# Designing a minibinder against an XRE family transcriptional regulator

The target was an XRE family transcriptional regulator from Morganellaceae.

Target sequence: MEYQVPDTILKILADFPPEYICYVLNLHWDVLAYNQKADLYFHFSDYCTENRNYLYLLFMDPRYKTRINDWEHTADRLLASFRRDHARAKNDPNIRKLIAKLNCSSPEFKHMWEKHEIYPPCDGVRTLNFAGKNERYEYTSLAFDLEKYNRILVYIPKDK

Starting binder sequence: SESEEVKRAKRKHKYKSFIIIDIAEDYMKSSNPKVYELAKKTYDLAKDAYKKISNDPNLDDKEEIEKLGSKVEKVYLELLEEIYKNQ

Here is the predicted structure of the unmutated complex.
């Protein structure tokens, strides 16, 4: 059973300006598709499909701690967003396995998960560090599949 | 000059409308009359929102921009629901 991202979505990823960071997530935050800049910044191609999960990479790939400015604060808010998504899929065994794996492997994840912090949803500004520079992006997301809760995420360079 | 809140709202809904235009246009090729009807409606609303956000200097109120975007997203959701129903 292998999901394929619709050709229309793949075309949209290719049609965005190359300076935008674009990728597709499912409900579990598996990365289903991405553009070249998303890969450059988040290293998705370094992982086989089974390990290409944004929440997992956020806590387990040490390059994310350097890439994401104020990683601890950002990770905490992203985890709160994941908890909201998780609430809609309470009995999903894949989510349970992911949470268990992260709890065992990442002290930071375990600490943040145990806090159970709730934050308002925010399509905010995200600062990424690349090549010694702080780059500001506005990000947003749009769902395109109601059954699977798949969505496209776009990081738009601020000030351009 | 626009506030940062207004600029942010415009960028958000401009790019959401950009994506919605392409998706809706693809579904206007559908042989299902109801899918076609919703896709056409979604396309027209998304194009109108994109044009207004991009070109209307008098669109300078955050709540008005959010309402415009929400109108598009509501019809877009109806389109997605119809597509899902017919899978």
């Amino acid at each position: 059973m292998e999901y394929q991202v619709p050709d229309t979505i793949l075309k949209i990823l290719a049609d965005f300006p190359p300076e935008y960071i674009c990728y597709v997530l499912n409900l579990h935050w598996d990365v289903l598709a991405y553009n070249q800049k998303a890969d450059l910044y988040f290293h998705f191609s370094d992982y086989c499909t089974e390990n290409r999960n944004y929440l997992y990479l956020l806590f387990m790939d040490p390059r994310y701690k350097t890439r994401i400015n104020d990683w601890e604060h950002t990770a905490d808010r992203l985890l709160a967003s994941f908890r909201r998504d998780h609430a809609r899929a309470k009995n999903d065994p894949n989510i349970r396995k992911l949470i268990a794996k992260l709890n065992c492997s990442s002290p930071e994840f375990k600490h943040m998960w145990e806090k159970h912090e709730i934050y308002p949803p925010c399509d905010g500004v995200r600062t990424l560090n690349f090549a010694g520079k702080n780059e500001r992006y506005e990000y947003t997301s749009l769902a395109f599949d109601l059954e699977k809760y798949n969505r496209i995420l776009v990081y738009i360079p601020k000030d351009k | 000059s626009e506030s940062e809140e207004v600029k942010r709202a415009k960028r958000k809904h401009k790019y959401k409308s950009f994506i919605i235009i392409d998706i809706a246009e693809d579904y206007m090729k559908s042989s299902n009359p109801k899918v076609y009807e919703l896709a056409k409606k979604t396309y027209d609303l998304a194009k109108d929102a994109y044009k207004k956000i991009s070109n209307d200097p008098n669109l300078d109120d955050k709540e008005e921009i959010e309402k415009l975007g929400s109108k598009v997203e509501k019809v877009y959701l109806e389109l997605l629901e119809e597509i899902y129903k017919n899978q």

All structures and binding outcomes here were predicted by computation, and none was measured.

## Helix 3 and the polar contacts of helix 1

The first variant changed Y to K at position 84, in binder helix 3, where the tyrosine had rested against target E147. Relative to the starting design, the mutation was predicted to strengthen the association. K84 touched both L146 and E147 in a target loop. Lysine probably suited this spot because its hydrocarbon stem could lie along the leucine while its charge complemented the glutamate, although no salt bridge appeared. This variant became the current lead.

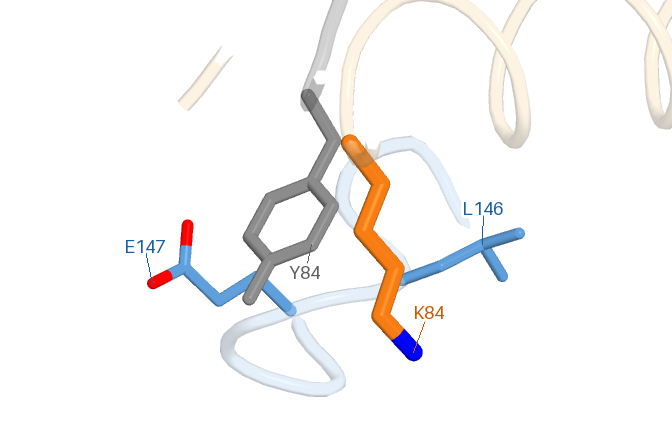
Y to K at position 84, with the old side chain in gray, the new one in orange, and target L146 and E147 in blue. Each close-up shows one of several predicted models, with close polar atoms joined by dashes; the description keeps to bonds found in a majority of the models.

Next, in helix 1, came E to N at position 4 and D to E at position 26. E4 had formed a salt bridge with target K158 while sitting near the like-charged E138, and D26 had hydrogen-bonded to target T8. This form was predicted to perform far worse than the current lead. It could not be placed reliably on the target, so a lost salt bridge and an overlong acid at position 26 were only possible explanations.

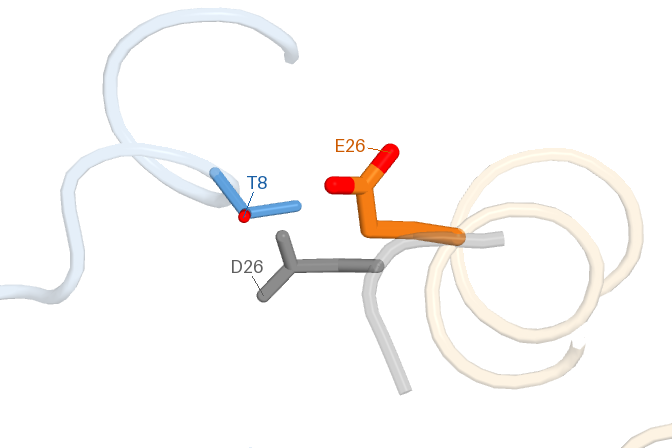
D to E at position 26, beside target T8.

Another variant combined R to K at position 11 with Q to Y at position 87. R11, in helix 1, had made a salt bridge with target E138, and the terminal Q87 had grazed target E147. The pair likely made a much looser binder than the current lead. No dependable complex emerged. Lysine keeps arginine's charge but has less reach, which may have mattered, as may the bulky new tyrosine.

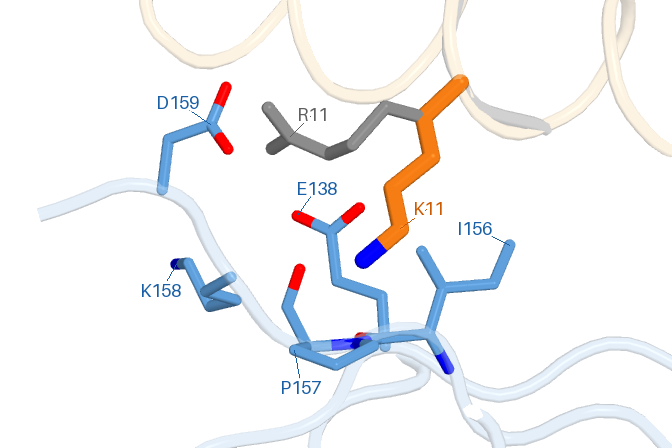
R to K at position 11, with the variant laid onto the earlier pose, near target E138, I156 and K158.

## The middle of helix 1 and the target's strands

The following mutation was Y to F at position 15. The tyrosine had lain against target F16, Y20 and I156 and hydrogen-bonded to that Y20. Relative to the current lead, removing its hydroxyl strengthened the modelled association. F15 contacted target F16, T140, V154 and I156, while binder R8 lost a contact with target D123. This largely nonpolar patch seemed to reward hydrophobic packing more than the hydrogen bond. F15 was carried forward.

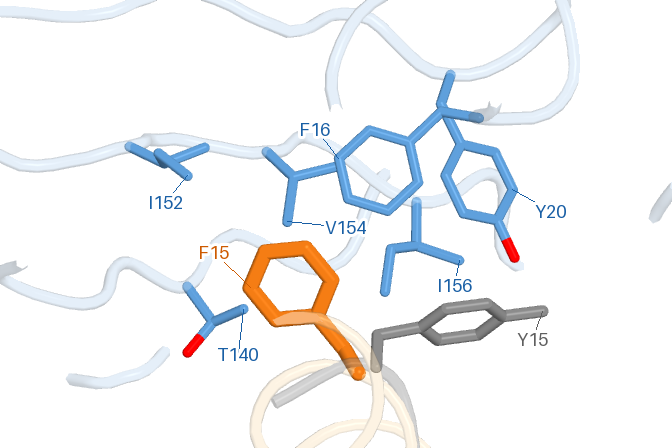
Y to F at position 15, among target F16, Y20, T140, V154 and I156.

Three mutations then came together: R to Y at position 8, R to M at position 11 and I to Y at position 19. R8 had touched target E138 and hydrogen-bonded to the backbone of target D123, R11 had paired with E138, and I19 had nestled among target I12, F16, L142 and I152. In the prediction, this form performed far worse than the current lead. Its placement was uncertain. Removing positive charge near E138 or crowding a ring into the space of I19 could each have been responsible.

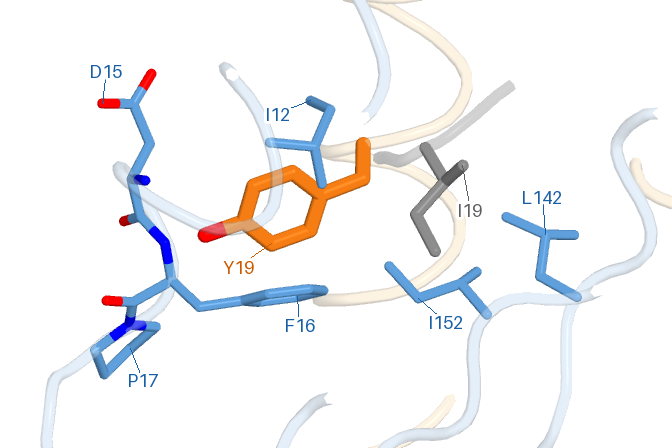
I to Y at position 19, among target I12, F16, L142 and I152.

A single mutation followed, K to N at position 16, where the lysine had only brushed target strand residues T140, S141 and L142. It likely made the binder much looser than the current lead. N16 still skimmed T140 and L142, and binder I19 lost contact with target I152. These small shifts did not explain so large an effect. The lost charge, or asparagine's low preference for helices, may have contributed.

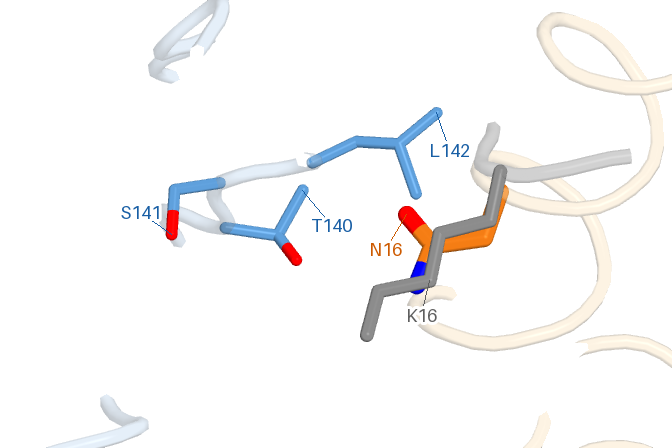
K to N at position 16, facing target T140, S141 and L142.

The next variant carried K to R at position 16 and D to K at position 22. K16 had its light contact with the strand, and D22 had leaned on target I12, near the negative charge of target D15. Relative to the current lead, the pair strengthened the predicted association. R16 hydrogen-bonded to target T140 and the backbone of S141, K22 kept the I12 contact, and binder F15 reached target Y20. Either the new bonds or relief of the repulsion could have helped. Both mutations were kept.

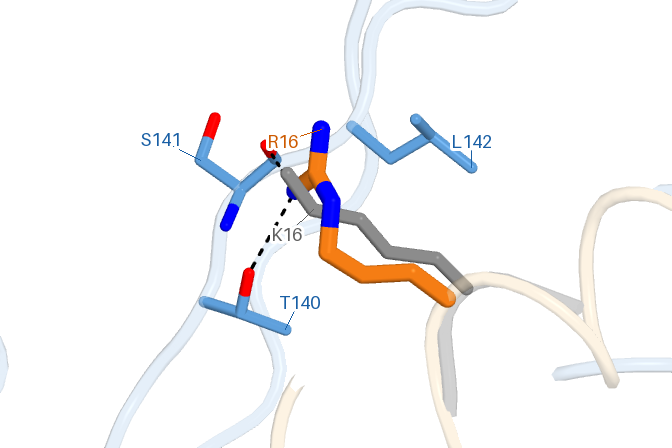
K to R at position 16, facing target T140, S141 and L142.

## A binder loop and the surface from target E138 to L142

D to S at position 61 altered a binder loop residue that had no lasting contact with the target. This form was computed to perform on a par with the current lead. S61 made no lasting contact either, which probably explained the indifference, and it was not retained.

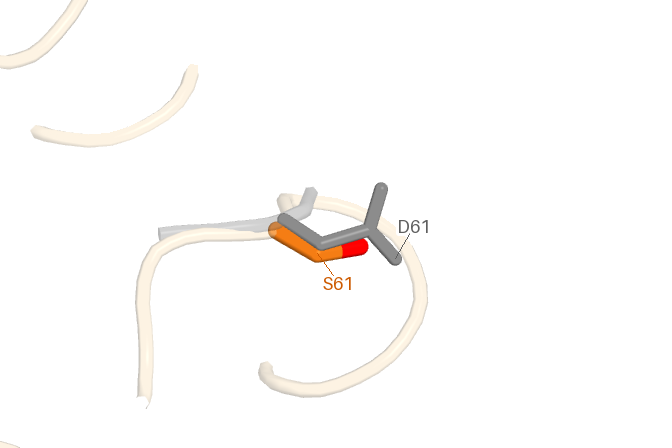
D to S at position 61, with no target residue close enough to be drawn.

Another variant joined R to H at position 8, K to M at position 12 and E to D at position 81. R8 had formed a salt bridge with target E138, K12 had grazed target T140, and E81, in helix 3, had rested on target L146. The set likely made the binder neither tighter nor looser, and the current lead stood. H8 hydrogen-bonded to E138 and M12 lay against E138 and T140, but D81 scarcely reached L146 and binder E4 lost its salt bridge to target K158. Gains and losses may have cancelled.

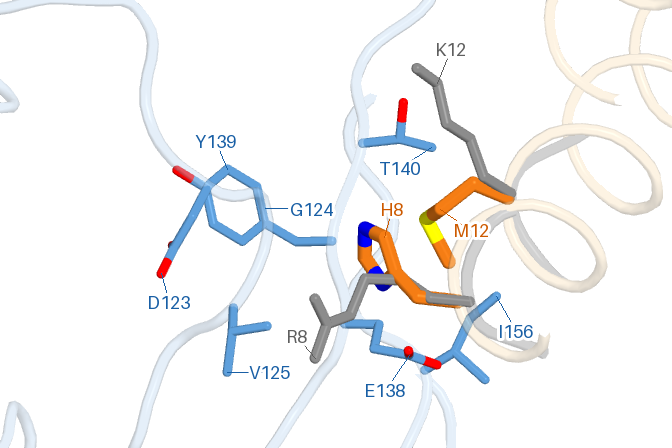
R to H at position 8 and K to M at position 12, near target D123, E138 and T140.

Then came R to K at position 16 with I to M at position 20. R16 had hydrogen-bonded to the target strand, and I20 had sat against target L142. Relative to the current lead, the pair did not appreciably alter the predicted association and was not adopted. Both new side chains made only glancing contacts. The hydrogen bonds of R16 thus seemed dispensable here, hinting that K22 had contributed to the earlier gain.

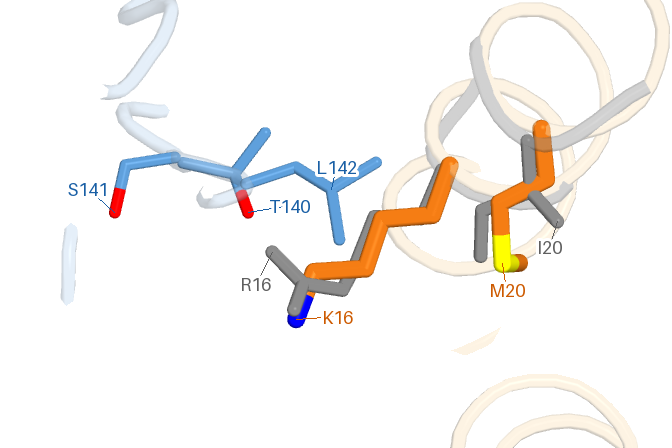
R to K at position 16 and I to M at position 20, beside target T140, S141 and L142.

## Helix 3 and target residues L142 to E147

The next variant paired R to L at position 16 with Y to F at position 76. R16 had bonded to target T140 and S141, while Y76, in helix 3, had touched target L142 and hydrogen-bonded to the backbone of A143. This form was predicted to perform worse than the current lead. Both replacements contacted L142, but neither side chain could hydrogen-bond. Since losing the R16 bonds had just been tolerated, the missing hydroxyl was a plausible cause, though leucine also removed the charge at position 16.

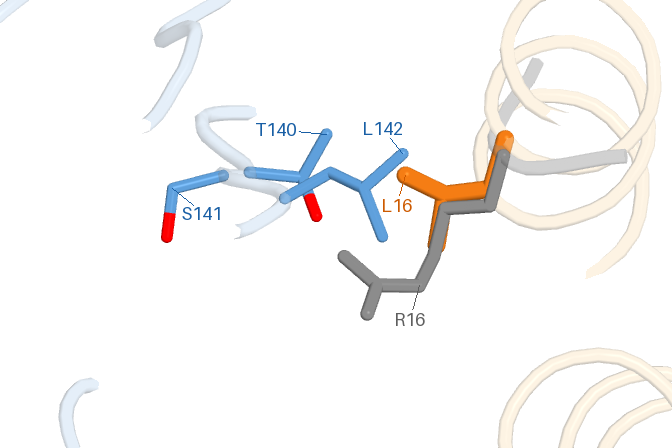
R to L at position 16, facing target T140, S141 and L142.

Y to L at position 76 then replaced the same tyrosine, the partner of target L142 and A143, on its own. This likely made a far looser binder than the current lead. L76 hardly reached either residue, the backbone hydrogen bond was gone, and binder K84 lost contact with target L146. Hydrophobicity alone was apparently insufficient without the reach of the ring and perhaps its hydroxyl.

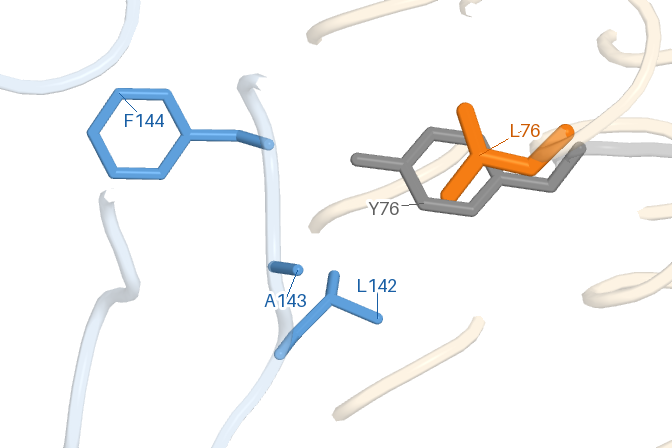
Y to L at position 76, near target L142, A143 and F144.

Further along helix 3 came L to V at position 77 and L to G at position 80. L77 had lightly touched target L146, and L80 had pressed against target F144 and L146. Relative to the current lead, the pair greatly weakened the modelled association. V77 had no stable contact and G80 only grazed L146. New contacts appeared elsewhere, including binder I23 with target F144, but binder F15 lost target Y20 and I156. Glycine probably removed useful packing and destabilized the helix, although its effect was not separated from valine's.

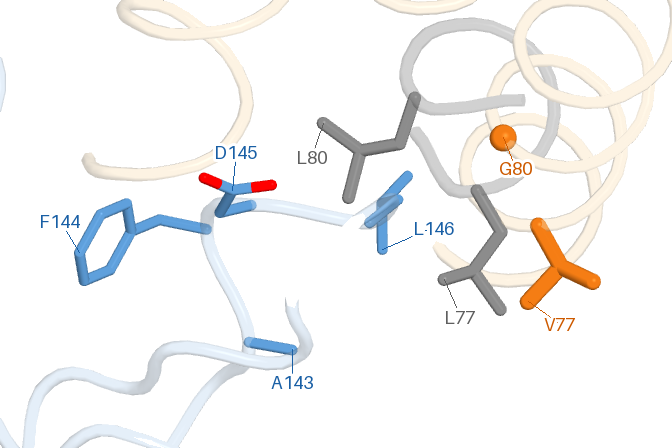
L to G at position 80 and L to V at position 77, beside target F144 and L146.

## The edges of the interface

One variant combined R to A at position 11, I to M at position 20 and D to E at position 26. R11 had paired with target E138, I20 had touched target L142, and D26 had hydrogen-bonded to target T8. This form was computed to perform far worse than the current lead. A11 and M20 made only faint contacts, and binder R16 lost its bond to target T140. E26 touched T8 without bonding and approached the like-charged target D15. Because M20 had been tolerated in another combination, the other two mutations were the likelier causes.

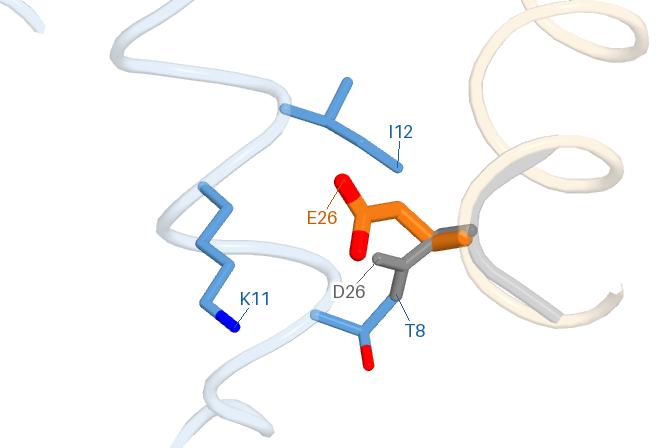
D to E at position 26, with the old binder laid onto the new pose, near target T8, K11 and I12.

Q to N at position 87 shortened the binder's terminal residue, which had just reached target E147. It likely left the binder neither tighter nor looser than the current lead, and it was not kept. N87 had no persistent contact, suggesting that the original one had contributed little.

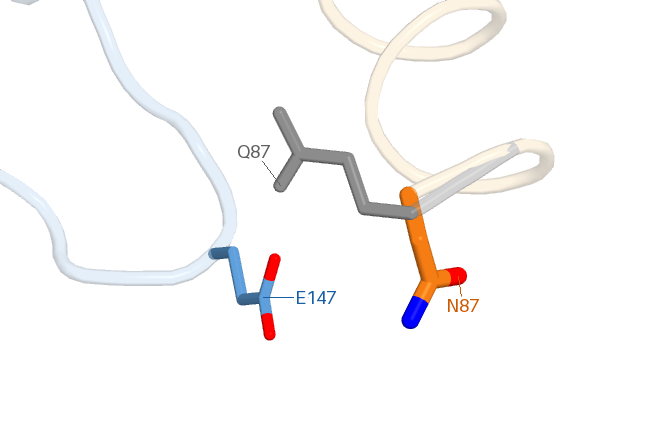
Q to N at position 87, near target E147.

## The nonpolar surface around target I12, F16 and F144

The next variant carried F to Y at position 18, I to V at position 19 and I to V at position 83. F18 had rested on target F16, I19 had touched target I12, F16 and L142, and I83 had lacked a steady partner. Relative to the current lead, the set strengthened the predicted association. Y18 and V19 kept the same partners, and V83 still had none. Binder R8 gained a hydrogen bond to the backbone of target D123, while binder F15 lost target Y20. The contacts offered no clear explanation. All three mutations were carried forward.

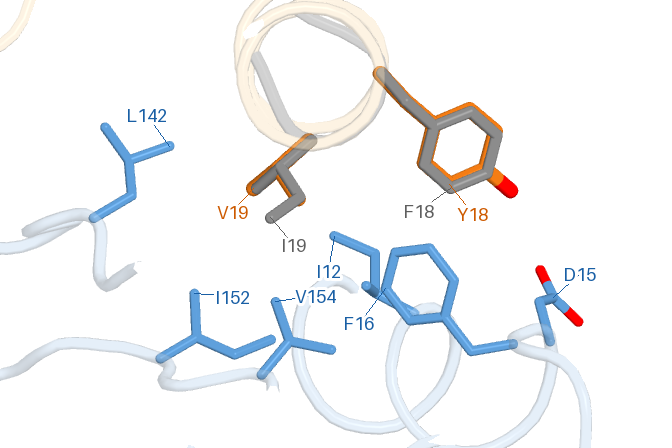
I to V at position 19 and F to Y at position 18, among target I12, F16 and L142.

F to I at position 15 then came with I to Q at position 23. F15 had contacted target F16, T140 and V154, and I23 had touched I9 on a target helix. This form was predicted to perform better than the current lead, and replaced it. I15 fitted against target F16, V154 and I156, while Q23 kept the I9 contact and hydrogen-bonded to the backbone of target F144. Binder Y18 gained target I12, and binder V19 lost target F16. Adding a polar bond while preserving packing may have helped, but neither mutation was tried alone.

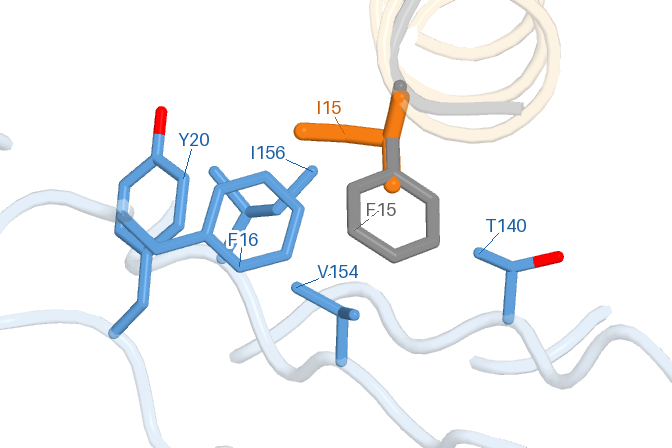
F to I at position 15, among target F16, V154 and I156.

L to Y at position 80 enlarged the helix 3 residue that had lain against target F144 and L146. It likely made the binder much looser than the current lead. Y80 touched L146 and hydrogen-bonded to its backbone but left F144. Binder Y76 lost its bond to target A143, and binder E81 and K84 came away from L146. The ring seemed to disturb its neighbors' fit, a cost that new contacts from binder Q23 and D26 to target T8 did not offset.

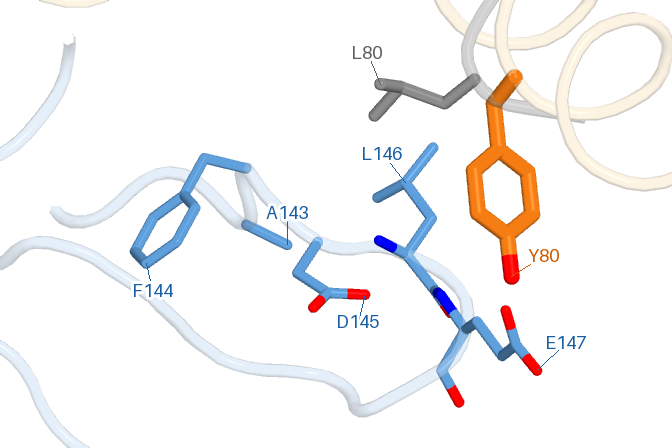
L to Y at position 80, beside target A143, F144 and L146.

## The whole interface

The best design overall was the variant that introduced I15 and Q23. It also carried R16, Y18, V19, K22, V83 and K84. Its interface was modelled with confidence, and it was predicted to bind far better than the starting design.

Final binder sequence: SESEEVKRAKRKHKIRSYVIIKQAEDYMKSSNPKVYELAKKTYDLAKDAYKKISNDPNLDDKEEIEKLGSKVEKVYLELLEEVKKNQ

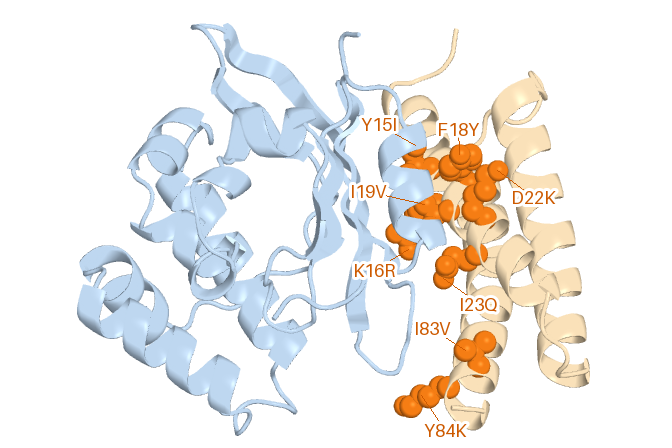
The final complex, with the target in pale blue, the binder in pale orange and the side chains that differ from the start as orange spheres.

On binder helix 1, the predictions favored nonpolar side chains at positions 15, 19 and 20 and an aromatic ring at 18, covering target I12, F16, L142, V154 and I156. Around these, they favored a long, positive residue at 16, lysine at 22 in place of an acid near target D15, and glutamine at 23 to reach the backbone of target F144. Several of these preferences rested on combined mutations. Likewise, every variant that replaced binder R11, the partner of target E138, or binder D26, the partner of target T8, fared far worse, although neither was mutated alone.

On binder helix 3, the predictions favored tyrosine at 76 against target L142 and A143, leucine at 80 against target F144 and L146, and lysine at 84 beside the same loop. The mutations most clearly disfavored were asparagine at 16, leucine at 76 and tyrosine at 80, with glycine at 80 probably to be avoided as well.